# Shaping a minibinder for the surface of an EthR domain

How can a small protein cover greasy side chains while accommodating the charges right beside them? That is the problem posed by this mostly helical site on an HTH-type transcriptional regulator EthR C-terminal domain-containing protein from Mycobacteriaceae. Leucines, valines and alanines lie among lysine and glutamate side chains, which are costly to pull out of water without a partner.

Target sequence: MARSAFYTCFPNKSGLLIALTAEATDELFAASERWITAGSGIDGSELERTIMGSFAVLRAQPAVLRAYAEVAAYDPDIAGFWAKRMDRTAEILADVIARARETGAVRPTIDPVLAADFIVWGGERLMSRHVATSPIERDADCARKLARAITAMLYVDSRPS

Starting binder, 64 residues: MKTSEEAKKILEGVKNPEMKSALAALFEADPNSRETRIILEALGEQAPKNEVFRRFYELRKKVL

The predicted pose of the binder on its target:
Amino acid sequence: MARSAFYTCFPNKSGLLIALTAEATDELFAASERWITAGSGIDGSELERTIMGSFAVLRAQPAVLRAYAEVAAYDPDIAGFWAKRMDRTAEILADVIARARETGAVRPTIDPVLAADFIVWGGERLMSRHVATSPIERDADCARKLARAITAMLYVDSRPS
Amino acid sequence: MKTSEEAKKILEGVKNPEMKSALAALFEADPNSRETRIILEALGEQAPKNEVFRRFYELRKKVL
Repeated sequence: MARSAFYTCFPNKSGLLIALTAEATDELFAASERWITAGSGIDGSELERTIMGSFAVLRAQPAVLRAYAEVAAYDPDIAGFWAKRMDRTAEILADVIARARETGAVRPTIDPVLAADFIVWGGERLMSRHVATSPIERDADCARKLARAITAMLYVDSRPS
Repeated sequence: MKTSEEAKKILEGVKNPEMKSALAALFEADPNSRETRIILEALGEQAPKNEVFRRFYELRKKVL
């Protein structure tokens, strides 16, 4: 039992896969935080650049992301790692939306917590599906459209022409 | 099969004990397991960015 007992339990499967996933995706979360803290304007150009960067990260790491998604389906510690990072991002975004609603920039009917969850979790799902089903040549158009949809949902139109 | 002397040398450079243990266990894992295969693919994908992962990935392929 000595050496095989030491190795028959894969006690750090979560740790290895989490480390691989973090190395692959740290830039994605860093870019998201930059967009959130930049106070993006109505035109959504910073959000569009963030989405383009996110597509690039997602396309570069298919084996890591596939492995993570598969194990996360049945291992709650693995699933919890991603969920914690996503929930933190949504929390930061909700605070920004709430402050922007206080100033009148964001529509008064927006629930900041629900909107942040929708944008962060919904955006992740939409971007993942886009990458899985579309060639890289479609990324710019998708990023522009998604950024415009998010901006239109949140912000009162400040560009009267 | 036991952790080879080559694997021990690679693991000596790994400071995080949980990571060291996980890599050692991956070396001993059933190569026909789907979970092992998908984790090995992920490790190989990160190999260009991480010398320990590259050396370990190459060593594990030889044992298969």

All structures and outcomes here come from computation, and none has been checked in the lab. Each mutant is built on and compared with the reference, the best design so far. Changes are always in the binder, and they carry forward only when a mutant becomes the reference.

## 1. A42Y

A42, in binder helix 3, rests against target V64. Tyrosine here is computed to be strongly unfavorable. The mutant has no reliable bound pose, which suggests that the ring is too big for the space alanine occupies.

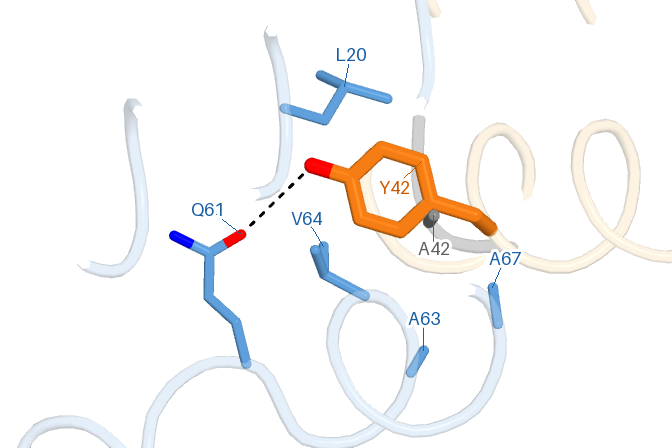
A42Y near target L20, V64 and A67, with the old side chain gray, the new one orange and target residues blue. In every panel, a dashed line is a polar contact in that particular model; a bond that most other predictions lack is treated as absent in the text.

## 2. L26F

In binder helix 2, L26 touches target F10. The change is computed to be favorable, and this mutant becomes the reference. F26 lies against target K13 and L16, where its broad ring probably covers more nonpolar surface. Binder I39 gains contact with target L16 as binder M19 loses it, and binder F53 reaches target E23.

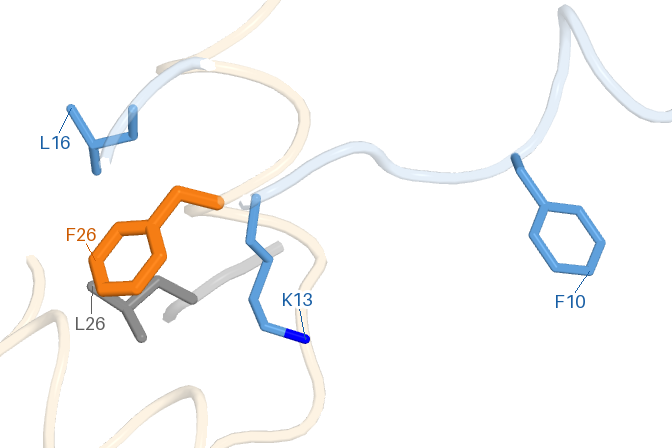
L26F with target F10, K13 and L16.

## 3. Q46M

Q46, in helix 3, contacts target L20, A24 and V64 and hydrogen-bonds to target Q61. Methionine is computed to be favorable and joins the reference. It gives up the hydrogen bond, keeps the other contacts and adds target E23. A flexible, nonpolar chain seems to suit these largely greasy surroundings better than an amide.

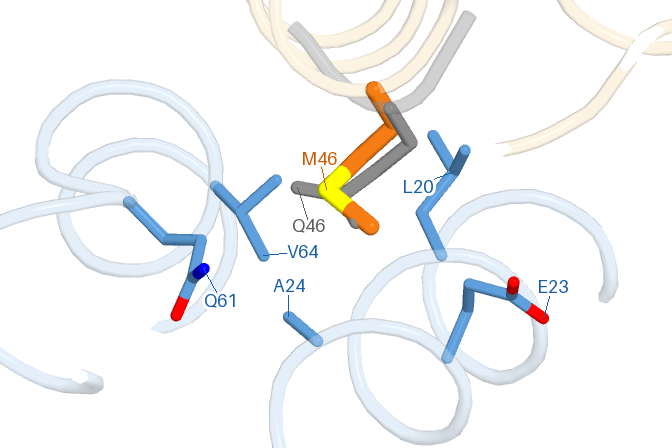
Q46M among target L20, E23, A24, Q61 and V64.

## 4. F26R/E41Q

F26 leans on target K13 and L16, while E41 in helix 3 forms a salt bridge with target R66. Together the changes are computed to be highly unfavorable, leaving no trustworthy pose. Arginine may be repelled by target K13, and glutamine cannot keep the salt bridge, so either could contribute.

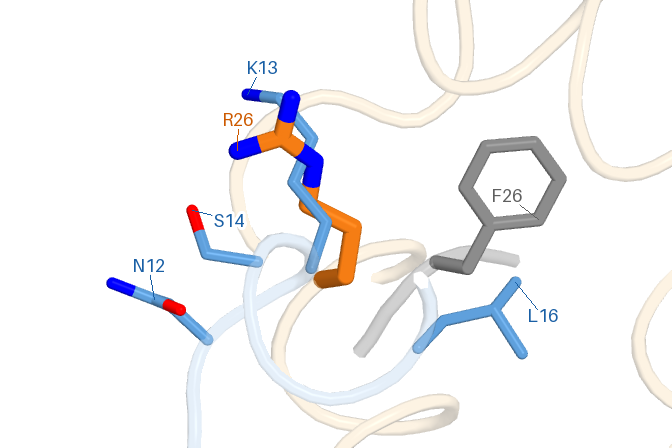
F26R laid onto the earlier pose, beside target N12, K13, S14 and L16.

## 5. R34E/I38K/E45W/K49P

Along helix 3, R34 pairs with target E70, I38 contacts target A67 and E70, and K49 grazes target E23 and Q61. E45 sits against target Q61, P62 and A63 and hydrogen-bonds to the backbone of target A63 and V64.

This set is computed to be strongly unfavorable, and no dependable pose emerges. Charge reversal, a lysine on nonpolar surface, lost hydrogen bonds and a helix-disrupting proline are all plausible causes that cannot be separated here.

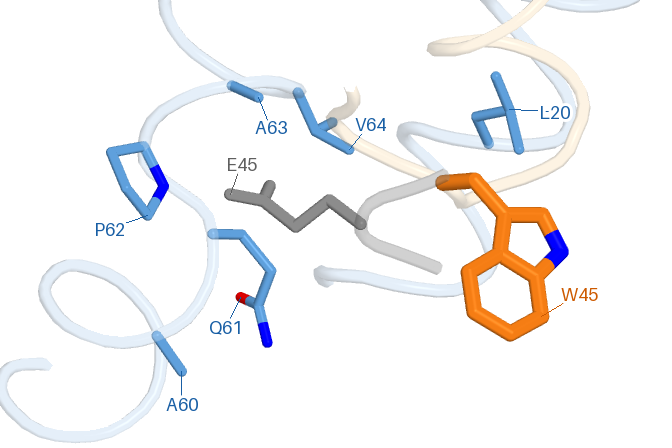
E45W overlaid on the earlier pose, with target L20 and A60 through V64.

## 6. A29T/T36V

Loop residue A29 touches target K13, which T36 in helix 3 only brushes. The pair is computed to be unfavorable. T29 contacts target F10 instead, V36 has no lasting partner, and binder E35 loses its hydrogen bond to target Y74. Disturbing this polar corner may account for the cost.

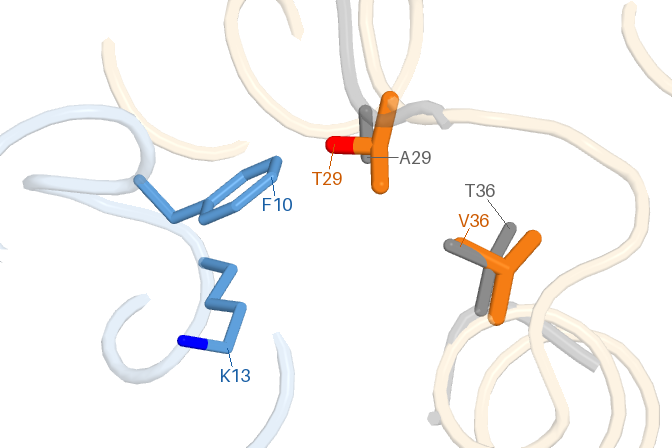
A29T and T36V with target F10 and K13.

## 7. I38L

I38 lies across target A67 and E70. The swap is computed to be about neutral, so the reference stays. Leucine touches the same residues, although binder E35 loses its hydrogen bond to target Y74. Either branched shape apparently fits.

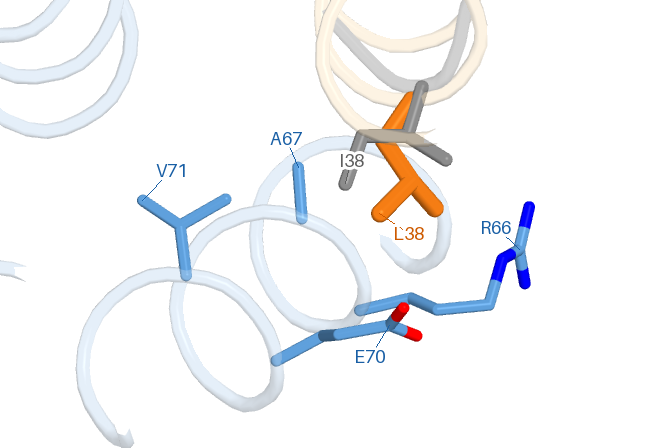
I38L facing target R66, A67, E70 and V71.

## 8. M19L/A29S

Binder M19, in helix 2, contacts target A19, and binder A29 contacts target K13. Computed to be favorable, this mutant takes over as the reference. L19 only skims target L16 and A19, while S29 stays against target K13. These contacts do not explain the gain.

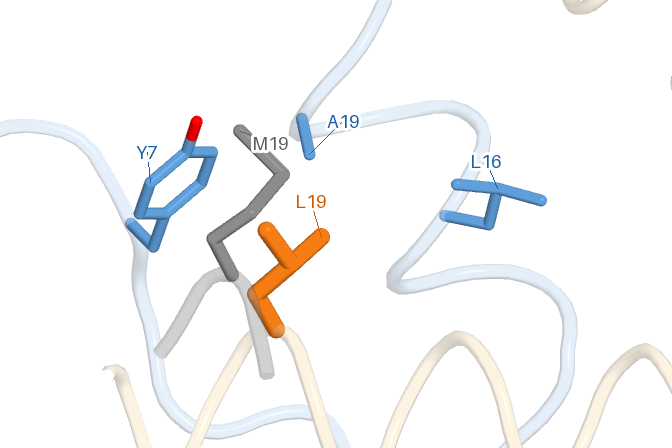
M19L near target Y7, L16 and A19.

## 9. M46F

M46 nestles among target L20, E23, A24 and V64. Phenylalanine at this position is computed to be very unfavorable. The ring keeps those neighbors and adds target Q61, but binder F53 loses target E23. A rigid ring may crowd a space to which methionine can adapt, so touching more of the target need not mean fitting better.

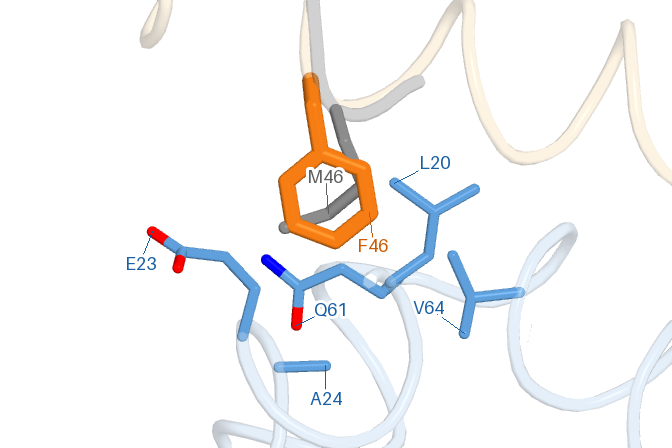
M46F with target L20, E23, A24, Q61 and V64.

## 10. E35S/E45F

E35, in helix 3, forms a salt bridge with target K13, touches target V71 and hydrogen-bonds to target Y74, close to the like charge of target D75. E45 holds the target backbone at A63 and V64. Replacing both is computed to be strongly unfavorable.

Binder S35, S33 and T36 now hydrogen-bond to target K13, while binder R34 loses its packing against target E70. F45 covers target A60 through A63 but cannot make the backbone hydrogen bonds. The new contacts probably fail to repay the lost polar ones.

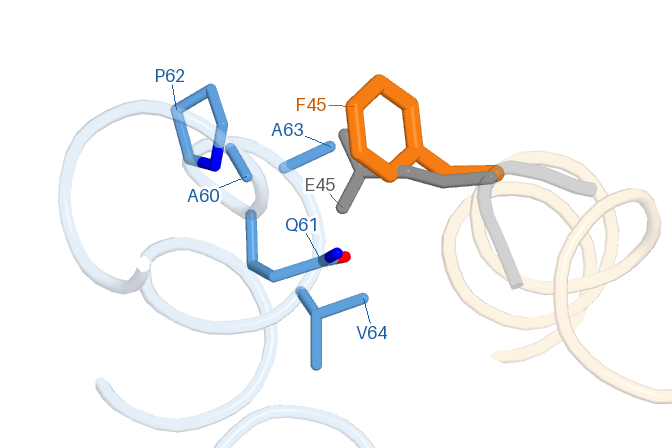
E45F alongside target A60 through V64.

## 11. E18A/L19A/L23M/E41D

In helix 2, E18 contacts target T8 and C9, L19 skims target L16 and A19, and L23 rests on target L16. E41 by now only grazes target A63 and R66. The combination is computed to be unfavorable.

All the replacements make faint contact at best. Binder A22 also loses target L16, and binder S29 loses target K13, suggesting that helix 2 and its adjoining loop sit more loosely.

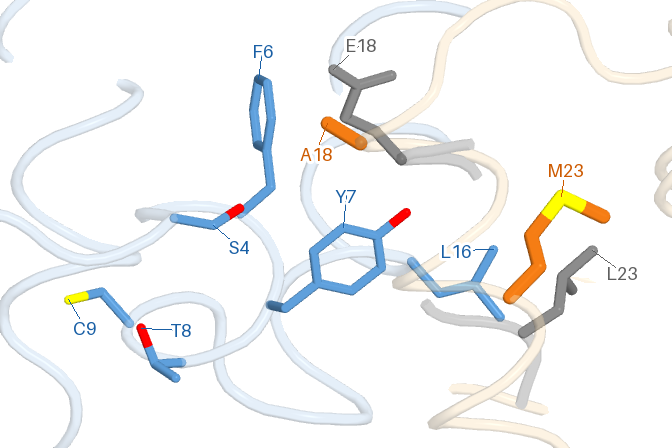
E18A and L23M with target Y7, T8, C9 and L16.

## 12. A22K/E45L

A22, in helix 2, tucks against target G15 and L16, and E45 bonds to the backbone of target A63 and V64. The result is computed to be highly unfavorable, with no convincing pose. Lysine may be too long for its spot, and leucine's side chain cannot accept hydrogen bonds, but this mutant isolates neither effect.

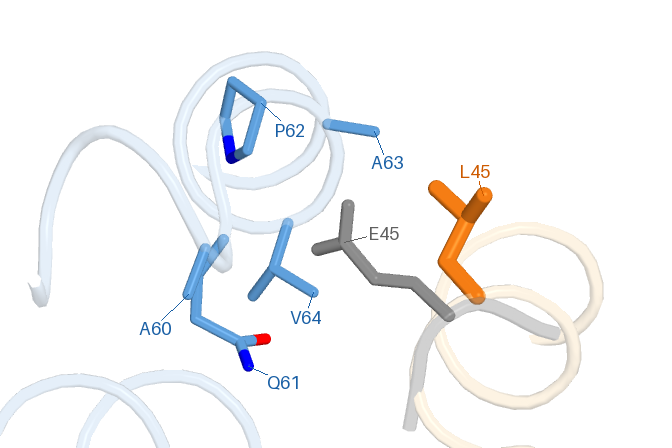
E45L next to target A60 through V64.

## 13. K15L/I38S

Binder K15 is a loop residue without a steady target partner, whereas I38 contacts target A67 and E70. Changing both is computed to be unfavorable. L15 remains unengaged, and S38 touches target A67 and hydrogen-bonds to target E70. Binder E35 is also no longer near target D75. Lost nonpolar bulk at position 38 may outweigh those benefits, though K15L could contribute.

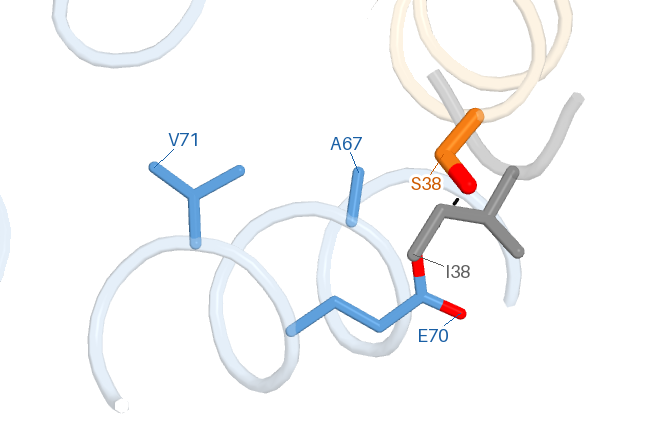
I38S with target A67, E70 and V71.

## 14. E41D/F53L

E41 lightly touches target A63 and R66, and F53, in helix 4, lies on target L20 and E23. This mutant is computed to be unfavorable. D41 just reaches target A63, and L53 just reaches target L20. Losing the ring's coverage is the likelier cause, though neither change is tried alone.

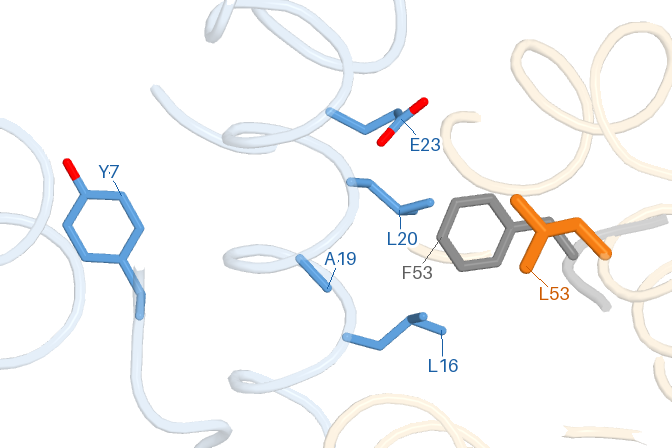
F53L near target L16, A19, L20 and E23.

## 15. E45L

E45, which hydrogen-bonds to the target backbone at A63 and V64, now changes by itself. Leucine is computed to be strongly unfavorable, and the binder has no reliable placement. The glutamate probably caps the start of a target helix, where exposed backbone NH groups welcome a negative charge. That would fit the tryptophan and phenylalanine mutants too.

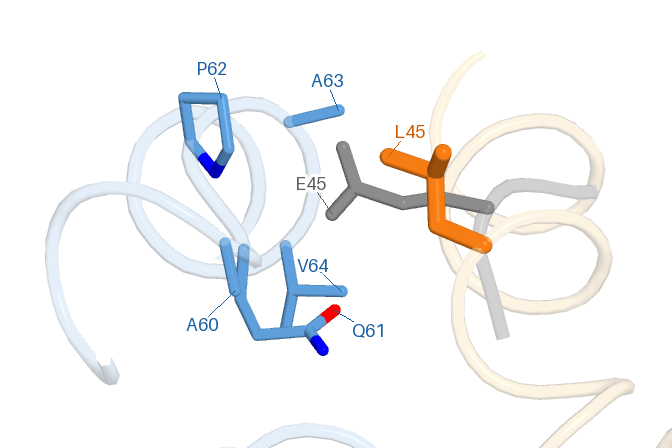
E45L with target Q61, P62, A63 and V64.

## 16. E18N/N32D/S33D/I38L

E18 touches target T8 and C9, loop residues N32 and S33 have no stable target contact, and I38 meets target A67 and E70. Together these changes are computed to be favorable, and all enter the reference.

D33 forms a salt bridge with target K13, L38 keeps isoleucine's partners, and N18 and D32 make no steady contact. Binder E35 loses its salt bridge to target K13, binder S29 leaves that lysine, and binder R34 loses packing against target E70. The new charge pair may drive the gain, but it is not tested alone.

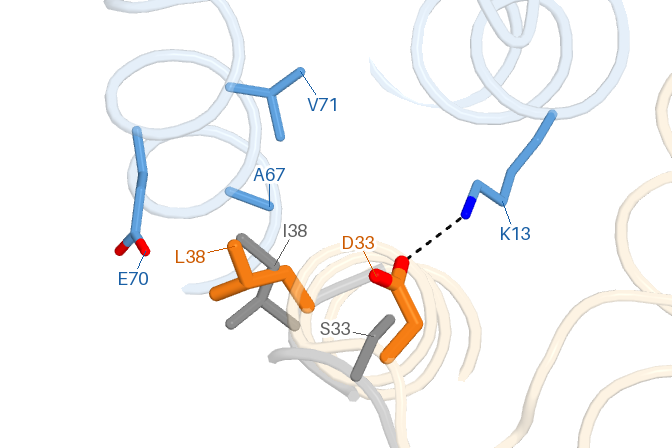
I38L and S33D with target K13, E70, A67 and V71.

## What this target asks of a binder

The best design carries E18N/M19L/L26F/A29S/N32D/S33D/I38L/Q46M. It is computed to be far more favorable than the start, with a confidently predicted interface.

Final binder: MKTSEEAKKILEGVKNPNLKSALAAFFESDPDDRETRLILEALGEMAPKNEVFRRFYELRKKVL

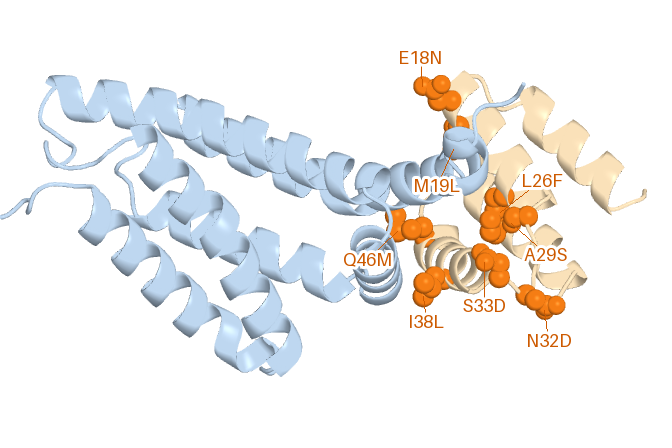
The final complex, with the target pale blue, the binder pale orange and side chains that differ from the start as orange spheres.

The predictions favor a closely fitted nonpolar center. Binder A22, L23, F26 and I39 gather around target L16, while binder L43, M46 and F53 cover target L20. The preferred side chains are phenylalanine at 26 and probably 53, flexible methionine at 46, small alanine at 42, and isoleucine or leucine at 38.

Around that center, the predictions favor matched polar partners, above all binder E45 against the backbone of target A63 and V64. Binder D33 and T36 engage target K13, binder R34 pairs with target E70, and binder E35 bonds to target Y74. The models argue against bulky rings at 42 or 46, against a nonpolar side chain at 45 and, less certainly because those changes came in combinations, against positive charges at 22, 26 or 38.